The binder covers a helical surface on the BAR domain of AGD2, an ADP-ribosylation factor GTPase-activating protein from Arabidopsis thaliana. Aromatic and aliphatic side chains form the middle of this patch, with polar and charged ones around it. Every structure and binding verdict here comes from computation, not experiment.

Target sequence: AGFINLEDSPMFQKQVFSLEGTSDELKDRCQKLYKGVKKFMGALGEASTGVSAFADSLEEFGAGHDDPVSVSIGGPVISKFINTLRELSSYKEFLRSQVEHVLLERLTNFMTVDLQEAKESRRRFDKAVHSYDQAREKFVSLKKNTRGDIVAELEEDLENSKSAFEKSRFNLVNSLMTIEAKKKYEFLESISAIMDSHFKYFKLGYDLLSQLEPYIHQVLTYAQQ

Starting binder, 63 residues: SLAEEIEKMNYLEASDVLVELTEKLQKKEDATEEDYKIVRENFMKVAKGEDIKKSAKEILKLF

Folding the sequences together gives this model.
Amino acid sequence: AGFINLEDSPMFQKQVFSLEGTSDELKDRCQKLYKGVKKFMGALGEASTGVSAFADSLEEFGAGHDDPVSVSIGGPVISKFINTLRELSSYKEFLRSQVEHVLLERLTNFMTVDLQEAKESRRRFDKAVHSYDQAREKFVSLKKNTRGDIVAELEEDLENSKSAFEKSRFNLVNSLMTIEAKKKYEFLESISAIMDSHFKYFKLGYDLLSQLEPYIHQVLTYAQQ
Amino acid sequence: SLAEEIEKMNYLEASDVLVELTEKLQKKEDATEEDYKIVRENFMKVAKGEDIKKSAKEILKLF
Repeated sequence: AGFINLEDSPMFQKQVFSLEGTSDELKDRCQKLYKGVKKFMGALGEASTGVSAFADSLEEFGAGHDDPVSVSIGGPVISKFINTLRELSSYKEFLRSQVEHVLLERLTNFMTVDLQEAKESRRRFDKAVHSYDQAREKFVSLKKNTRGDIVAELEEDLENSKSAFEKSRFNLVNSLMTIEAKKKYEFLESISAIMDSHFKYFKLGYDLLSQLEPYIHQVLTYAQQ
Repeated sequence: SLAEEIEKMNYLEASDVLVELTEKLQKKEDATEEDYKIVRENFMKVAKGEDIKKSAKEILKLF
């Protein structure tokens, strides 16, 4: 048999091992990030609900405001305060949903598609290596006087298993390279988008409250009299 | 039309439009309490997982 049992180069094997080690570490960090994001979303949801509940309580309190000054000045201002709180609650709930769609969904997709594909590609590669090794051992152990149809069958098996090995190797490397390419992209882009979401949230809130400021000053000026 | 452009948008693009339209409403002199109610109802729909593009188009109708 003219076939030589050659392994992939030591440099290639080191590169694959390094990429897989990075992928395993990244999986653990992604799971921890997922938990932190879920906790953050929970806190946003609770705060949003609390703001809405405060607005409801203020509305009920305001229903008992019947003195002439309160009716003429405070009533319209209290209505403005209530509406502002309800808008702020909705802005905070929107921020929570942006965290979900921008970060949590991307993180989940990365873990369940890309990281999982690397694991499955490794499993398929290991199976193909085993099958190729077995075909090589059978072929190398052929005796000189083996029947031609048996030799042809083993040659075909060897070529088929070699092709499957080469394909599975390409798929494994490709899956690991995809993870490396997305690792930087997924974290930087998603976190930047979340910070932009926070910026827009605070901007909406600031602009809304800025419209409220004259009403606040009106009440405070009257109260000093 | 902007409604047709919104339909082609991804989530982040539609989110930006939603925020921009809300900012414009905040600056609109004739904006009513009903207009703001429509905005917050749509923000809550998006938060519940409804299509953000639909909500952006609903808010667009206020203009």

The binder lays helices 2 and 3 across the target's Y91, F94 and L204. Each trial mutates the current lead, initially this starting design.

## Trial 1: F43M

Q: Is F43M predicted to help binding, hurt it, or be neutral?

A: Neutral, so the lead stands. On helix 3, methionine keeps phenylalanine's contacts with target S90, Y91 and F94 but misses L204, a contact that seems dispensable for this position.

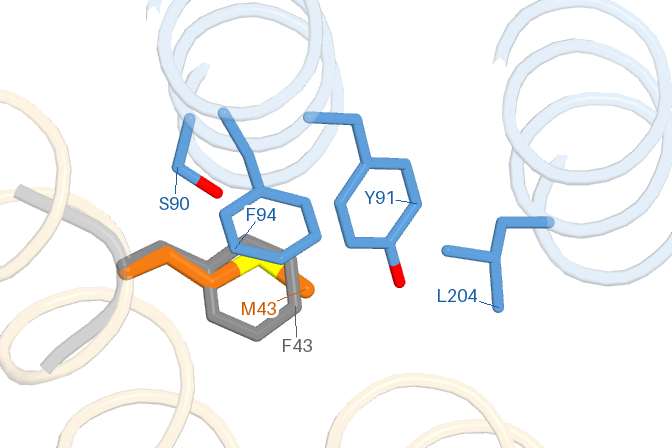
F43M, with the old side chain gray, the new one orange, and target S90, Y91, F94 and L204 blue. These views use one predicted model apiece and draw its polar contacts as dashes; the discussion ignores those that don't recur across predictions.

## Trial 2: A47L

Q: Which is predicted to bind more tightly, the A47L variant or the current lead?

A: Neither; they look equivalent, and alanine stays. Leucine on helix 3 reaches target F94 as well as E93, but the backbone hydrogen bond to target R96 disappears. Gains and losses may cancel.

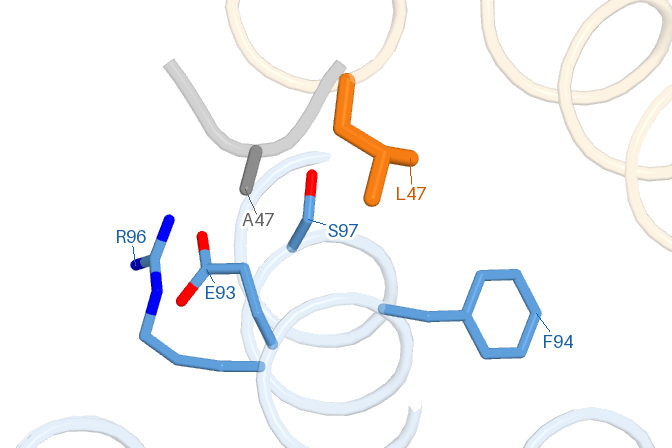
A47L beside target E93, F94 and R96.

## Trial 3: L12R

Q: Is predicted binding impaired by L12R?

A: No, it is slightly enhanced, and L12R joins the lead. Leucine on helix 2 only grazes target V102 and A193. The longer, positive arginine forms a salt bridge with target E189, plausibly putting an underused position to work.

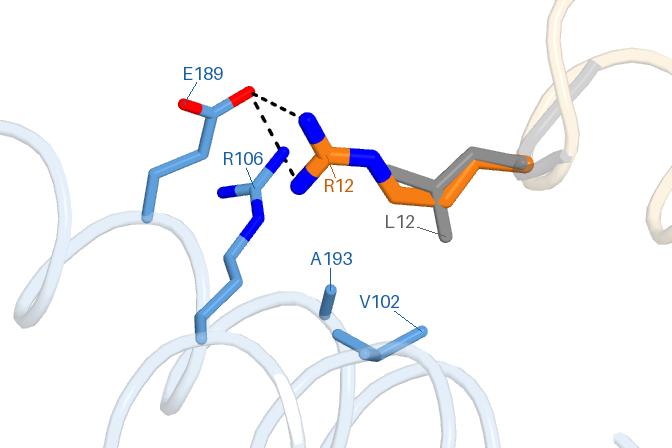
L12R near target V102, E189 and A193.

## Trial 4: Q26T + Y36R

Q: Does Q26T + Y36R help, hurt, or make no difference?

A: It hurts predicted binding and is dropped. Binder Q26 hydrogen-bonds to target Y91, Q211 and the backbone of L204, whereas the shorter threonine just rests against target D207. Arginine at 36 touches target E87 as tyrosine does, while binder R40 loses its salt bridge there. The lost bonds may explain the decline, but this trial cannot separate the mutations.

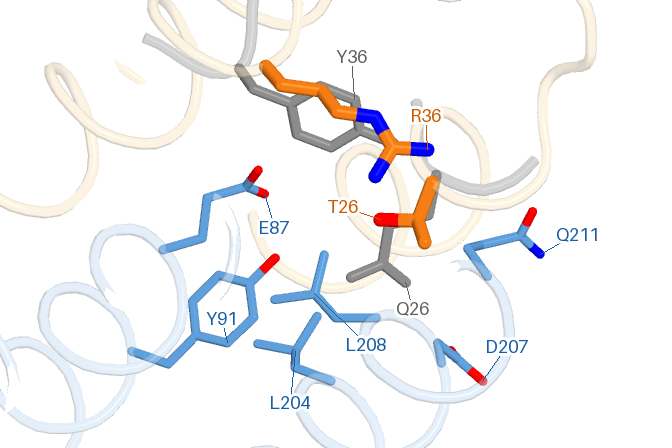
Q26T + Y36R with target E87, Y91, L204, D207 and Q211.

## Trial 5: S15W

Q: Between the S15W variant and the current lead, which has the tighter modelled binding?

A: The lead, so serine stays. On helix 2 it hydrogen-bonds to target Q98. Tryptophan may be too bulky here, but the variant cannot be placed reliably, leaving its contacts unknown.

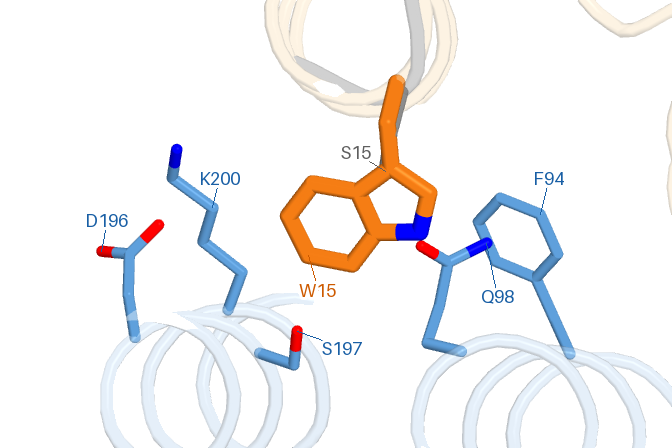
S15W near target F94, Q98 and K200.

## Trial 6: E23D

Q: Does E23D weaken computed binding?

A: Yes, slightly, and it is not kept. Both acids form a salt bridge from helix 2 to target K203 and sit near the like-charged D207. The contacts do not explain the difference.

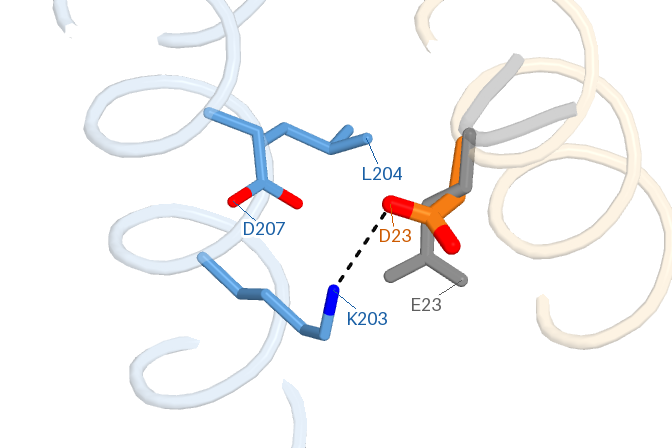
E23D beside target K203, L204 and D207.

## Trial 7: T22V + F43I + A47G

Q: How does T22V + F43I + A47G rate: helpful, harmful, or neutral?

A: Slightly helpful in the prediction, and all three are carried forward. Valine keeps threonine's contacts with target Y91 and L204 without bringing a hydroxyl to that greasy surface. Isoleucine retains target S90 and F94 but gives up Y91 and L204. Glycine loses contact with target E93 and keeps the backbone hydrogen bond to R96. No single mutation can claim the gain.

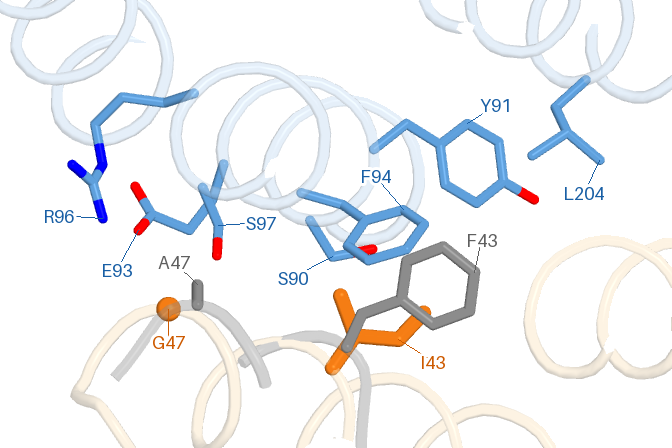
F43I + A47G with target S90, Y91, E93, F94 and R96.

## Trial 8: Y36R

Q: Which should bind more tightly, the Y36R variant or the current lead?

A: The variant is predicted to, and it becomes the lead. Tyrosine on helix 3 lies against target E87, while arginine hardly meets it, and binder R40 loses its salt bridge there. These contacts do not explain the gain, though a positive charge near E87 may be favorable. The result points to Q26T as the likelier problem in trial 4.

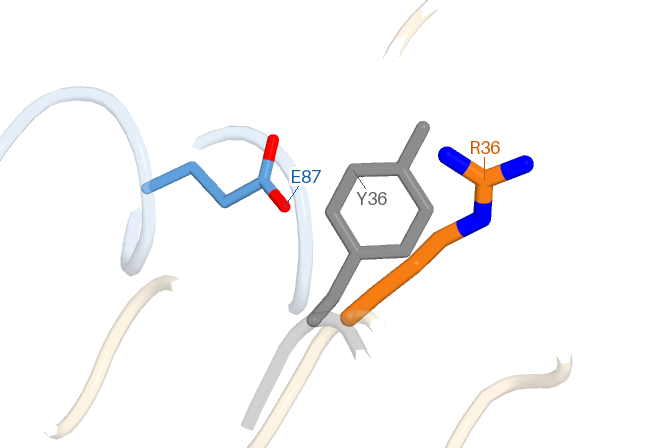
Y36R beside target E87.

## Trial 9: R12L + G47L

Q: Is modelled binding impaired by R12L + G47L?

A: Yes, severely, and the lead is unchanged. In the lead, R12 touches target A193 and the G47 backbone bonds to target R96. The variant has no dependable bound structure to show what fails.

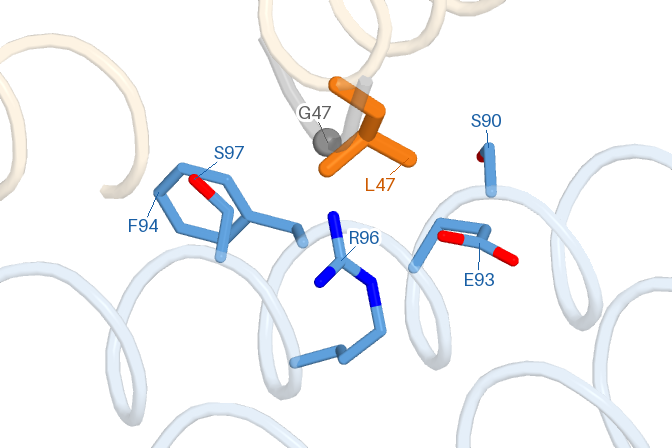
G47L near target E93, F94 and R96.

## Trial 10: E23H

Q: Does E23H help, hurt, or leave predicted binding alone?

A: It probably hurts, so glutamate stays. Histidine still touches target K203 and L204 but, being mostly uncharged, lacks the salt bridge to K203, which may be the cost.

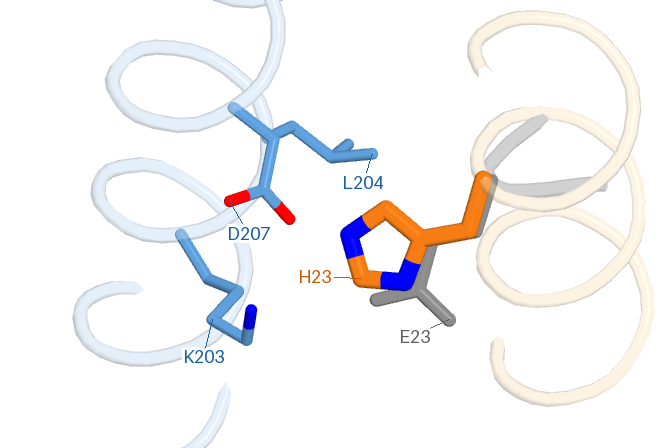
E23H beside target K203, L204 and D207.

## Trial 11: V22F + E23D + R40W

Q: Compare V22F + E23D + R40W with the current lead: which has the stronger predicted binding?

A: The lead, by far, and it stays. Its V22 sits against target Y91 and L204, its E23 pairs with target K203, and its R40 lies along target R86 and E87. Two large rings may crowd the interface, but the variant's placement is too uncertain to tell.

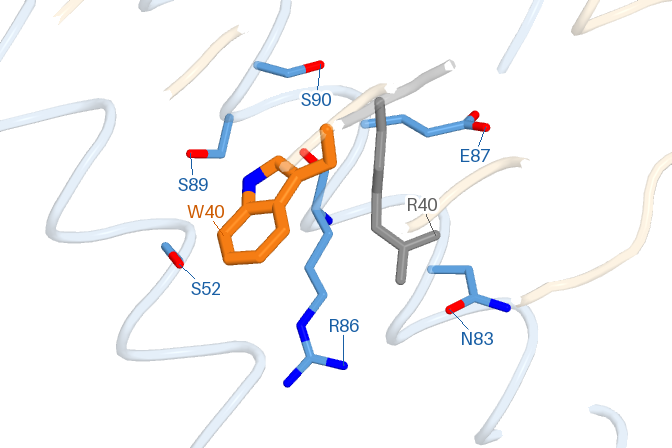
R40W near target N83, R86, E87 and S90.

## Trial 12: Y11E

Q: Does computed binding suffer with Y11E?

A: Yes, greatly, so tyrosine is retained. From helix 2 it hydrogen-bonds to target S97 and nestles against Q98, H101 and V102. The variant yields no trustworthy complex; a smaller, charged side chain presumably cannot replace the ring's broad contact.

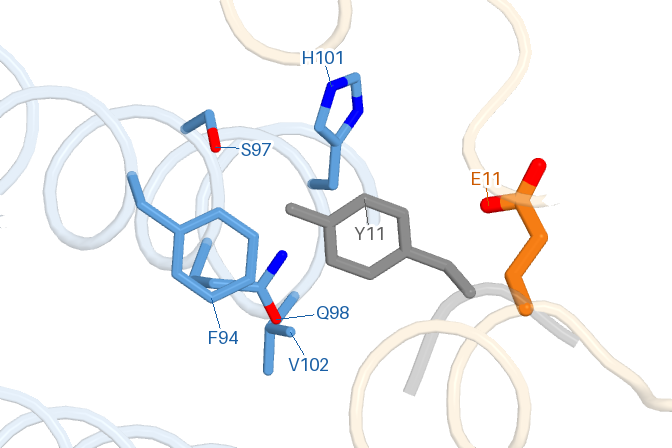
Y11E among target S97, Q98, H101 and V102.

## Trial 13: E23L

Q: Is E23L a help, a hindrance, or neutral?

A: A hindrance to predicted binding, and it is dropped. Leucine touches target K203, L204 and D207 but cannot form the salt bridge to K203. Removing the repulsion with D207 apparently does not compensate.

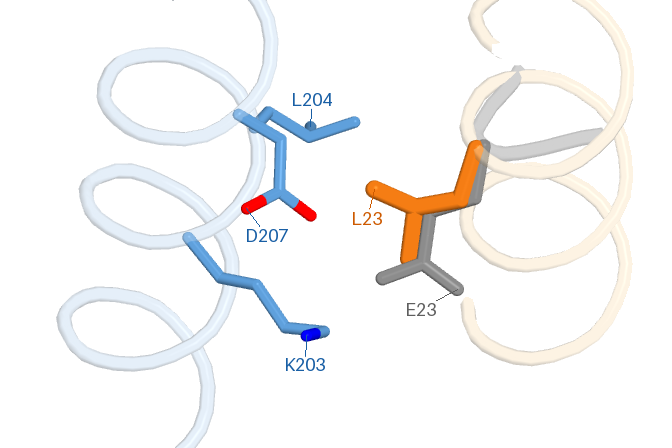
E23L beside target K203, L204 and D207.

## Trial 14: R12L

Q: Which is expected to hold the target more tightly, the R12L variant or the current lead?

A: The lead, which keeps arginine. Leucine trades contact with target A193 for V102, and binder Y11 loses its hydrogen bond to target S97. This agrees with trial 3, although this lead shows no salt bridge to target E189, so that bond alone is unlikely to explain the preference.

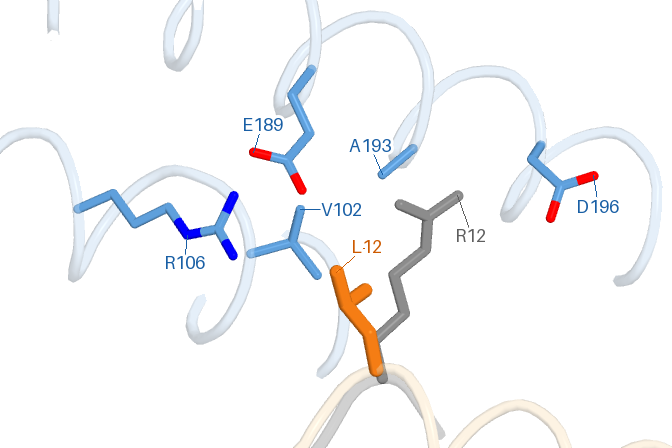
R12L near target V102, E189 and A193.

## Trial 15: R12L + I43F + G47A

Q: Is predicted binding weakened by R12L + I43F + G47A?

A: Yes, sharply, and none is kept. In the lead these positions touch target A193, S90, F94 and R96; the variant cannot be positioned with confidence. All three restore starting residues, and although R12L is unfavorable alone, the size of the drop is unexplained.

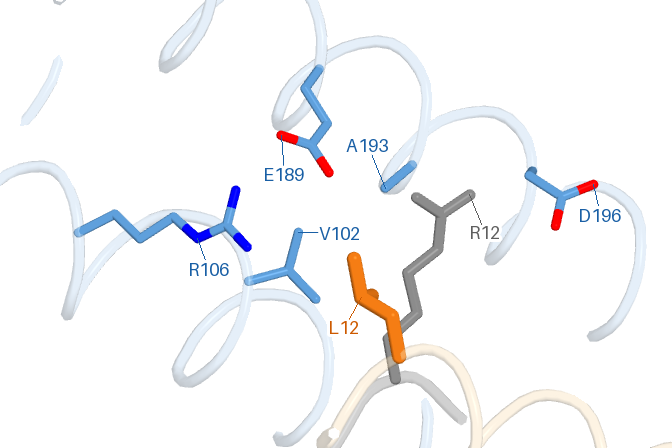
R12L with target V102, E189, A193 and D196.

## Trial 16: Q26G

Q: Rate Q26G: does it help, hurt, or do neither?

A: It hurts modelled binding, so glutamine stays. Glycine keeps the backbone hydrogen bond from helix 2 to target Q211 but loses the bonds to target Y91 and L204. Threonine loses them too, suggesting that glutamine's long reach and amide matter.

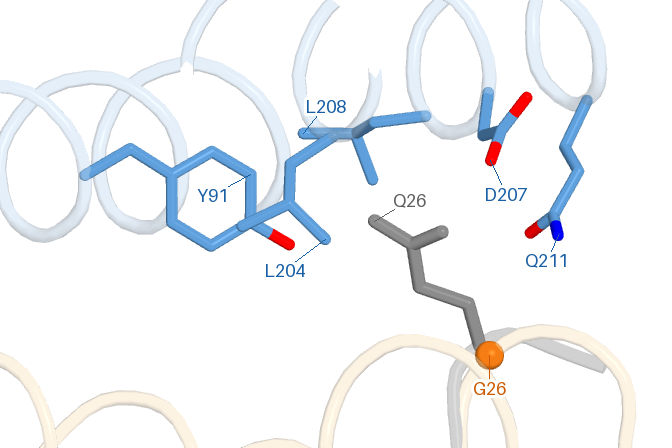
Q26G near target Y91, L204 and Q211.

## Trial 17: V39A + R40Q

Q: Which has the tighter computed binding, V39A + R40Q or the current lead?

A: The variant, which becomes the lead. On helix 3, neither residue at 39 contacts the target consistently, and glutamine at 40 lies against target R86 and E87 as arginine does. Removing a positive charge near target R86 and binder R36 may help, but neither mutation is tested alone.

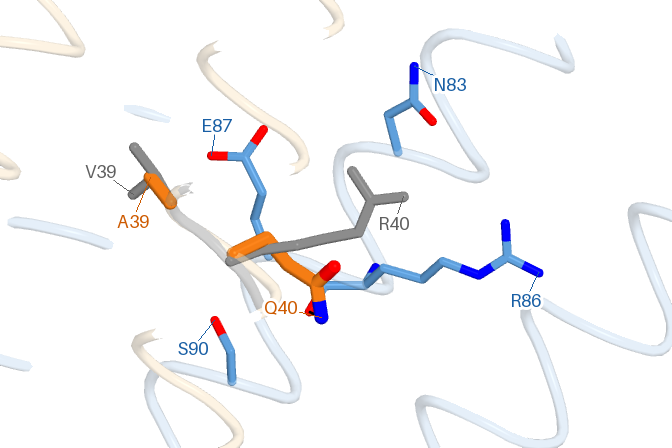
V39A + R40Q with target N83, R86, E87 and S90.

## What this target wants

The best design carries L12R + T22V + Y36R + V39A + R40Q + F43I + A47G. It is predicted to bind far better than the start, with moderate confidence in the modelled interface.

Final sequence: SLAEEIEKMNYREASDVLVELVEKLQKKEDATEEDRKIAQENIMKVGKGEDIKKSAKEILKLF

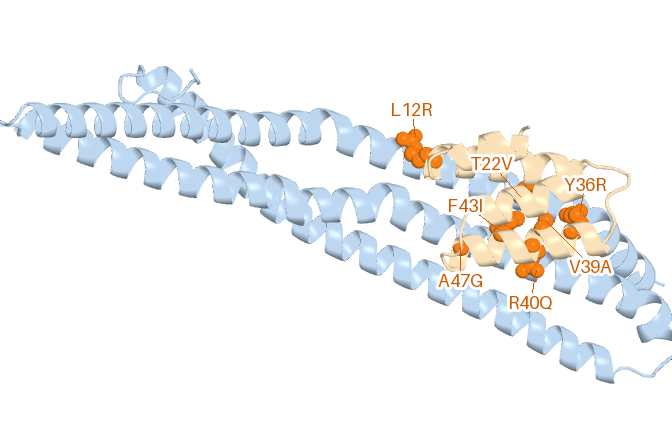
The final complex, with the target pale blue, the binder pale orange, and side chains changed from the start as orange spheres.

The predictions favor a modestly sized hydrophobic center, with binder L18, V19, V22, I43 and V46 covering target Y91, F94 and L204. Position 43 need not be aromatic, and glycine at 47 suffices for the backbone bond to target R96.

Along helix 2, they favor tyrosine at 11 against target H101 and V102, a small hydrogen-bonding residue at 15, and glutamine at 26 reaching target Y91. Arginine at 12 and glutamate at 23 complement target E189 and K203. On helix 3, they favor arginine at 36, which pairs with target E87 in the final model, and neutral glutamine at 40 together with alanine at 39.

The predictions argue against glutamate at 11, leucine at 12, tryptophan at 15, shortening 26, and shortening or neutralizing 23. Large rings at 22 and 40 are also suspect, though tested only in combination.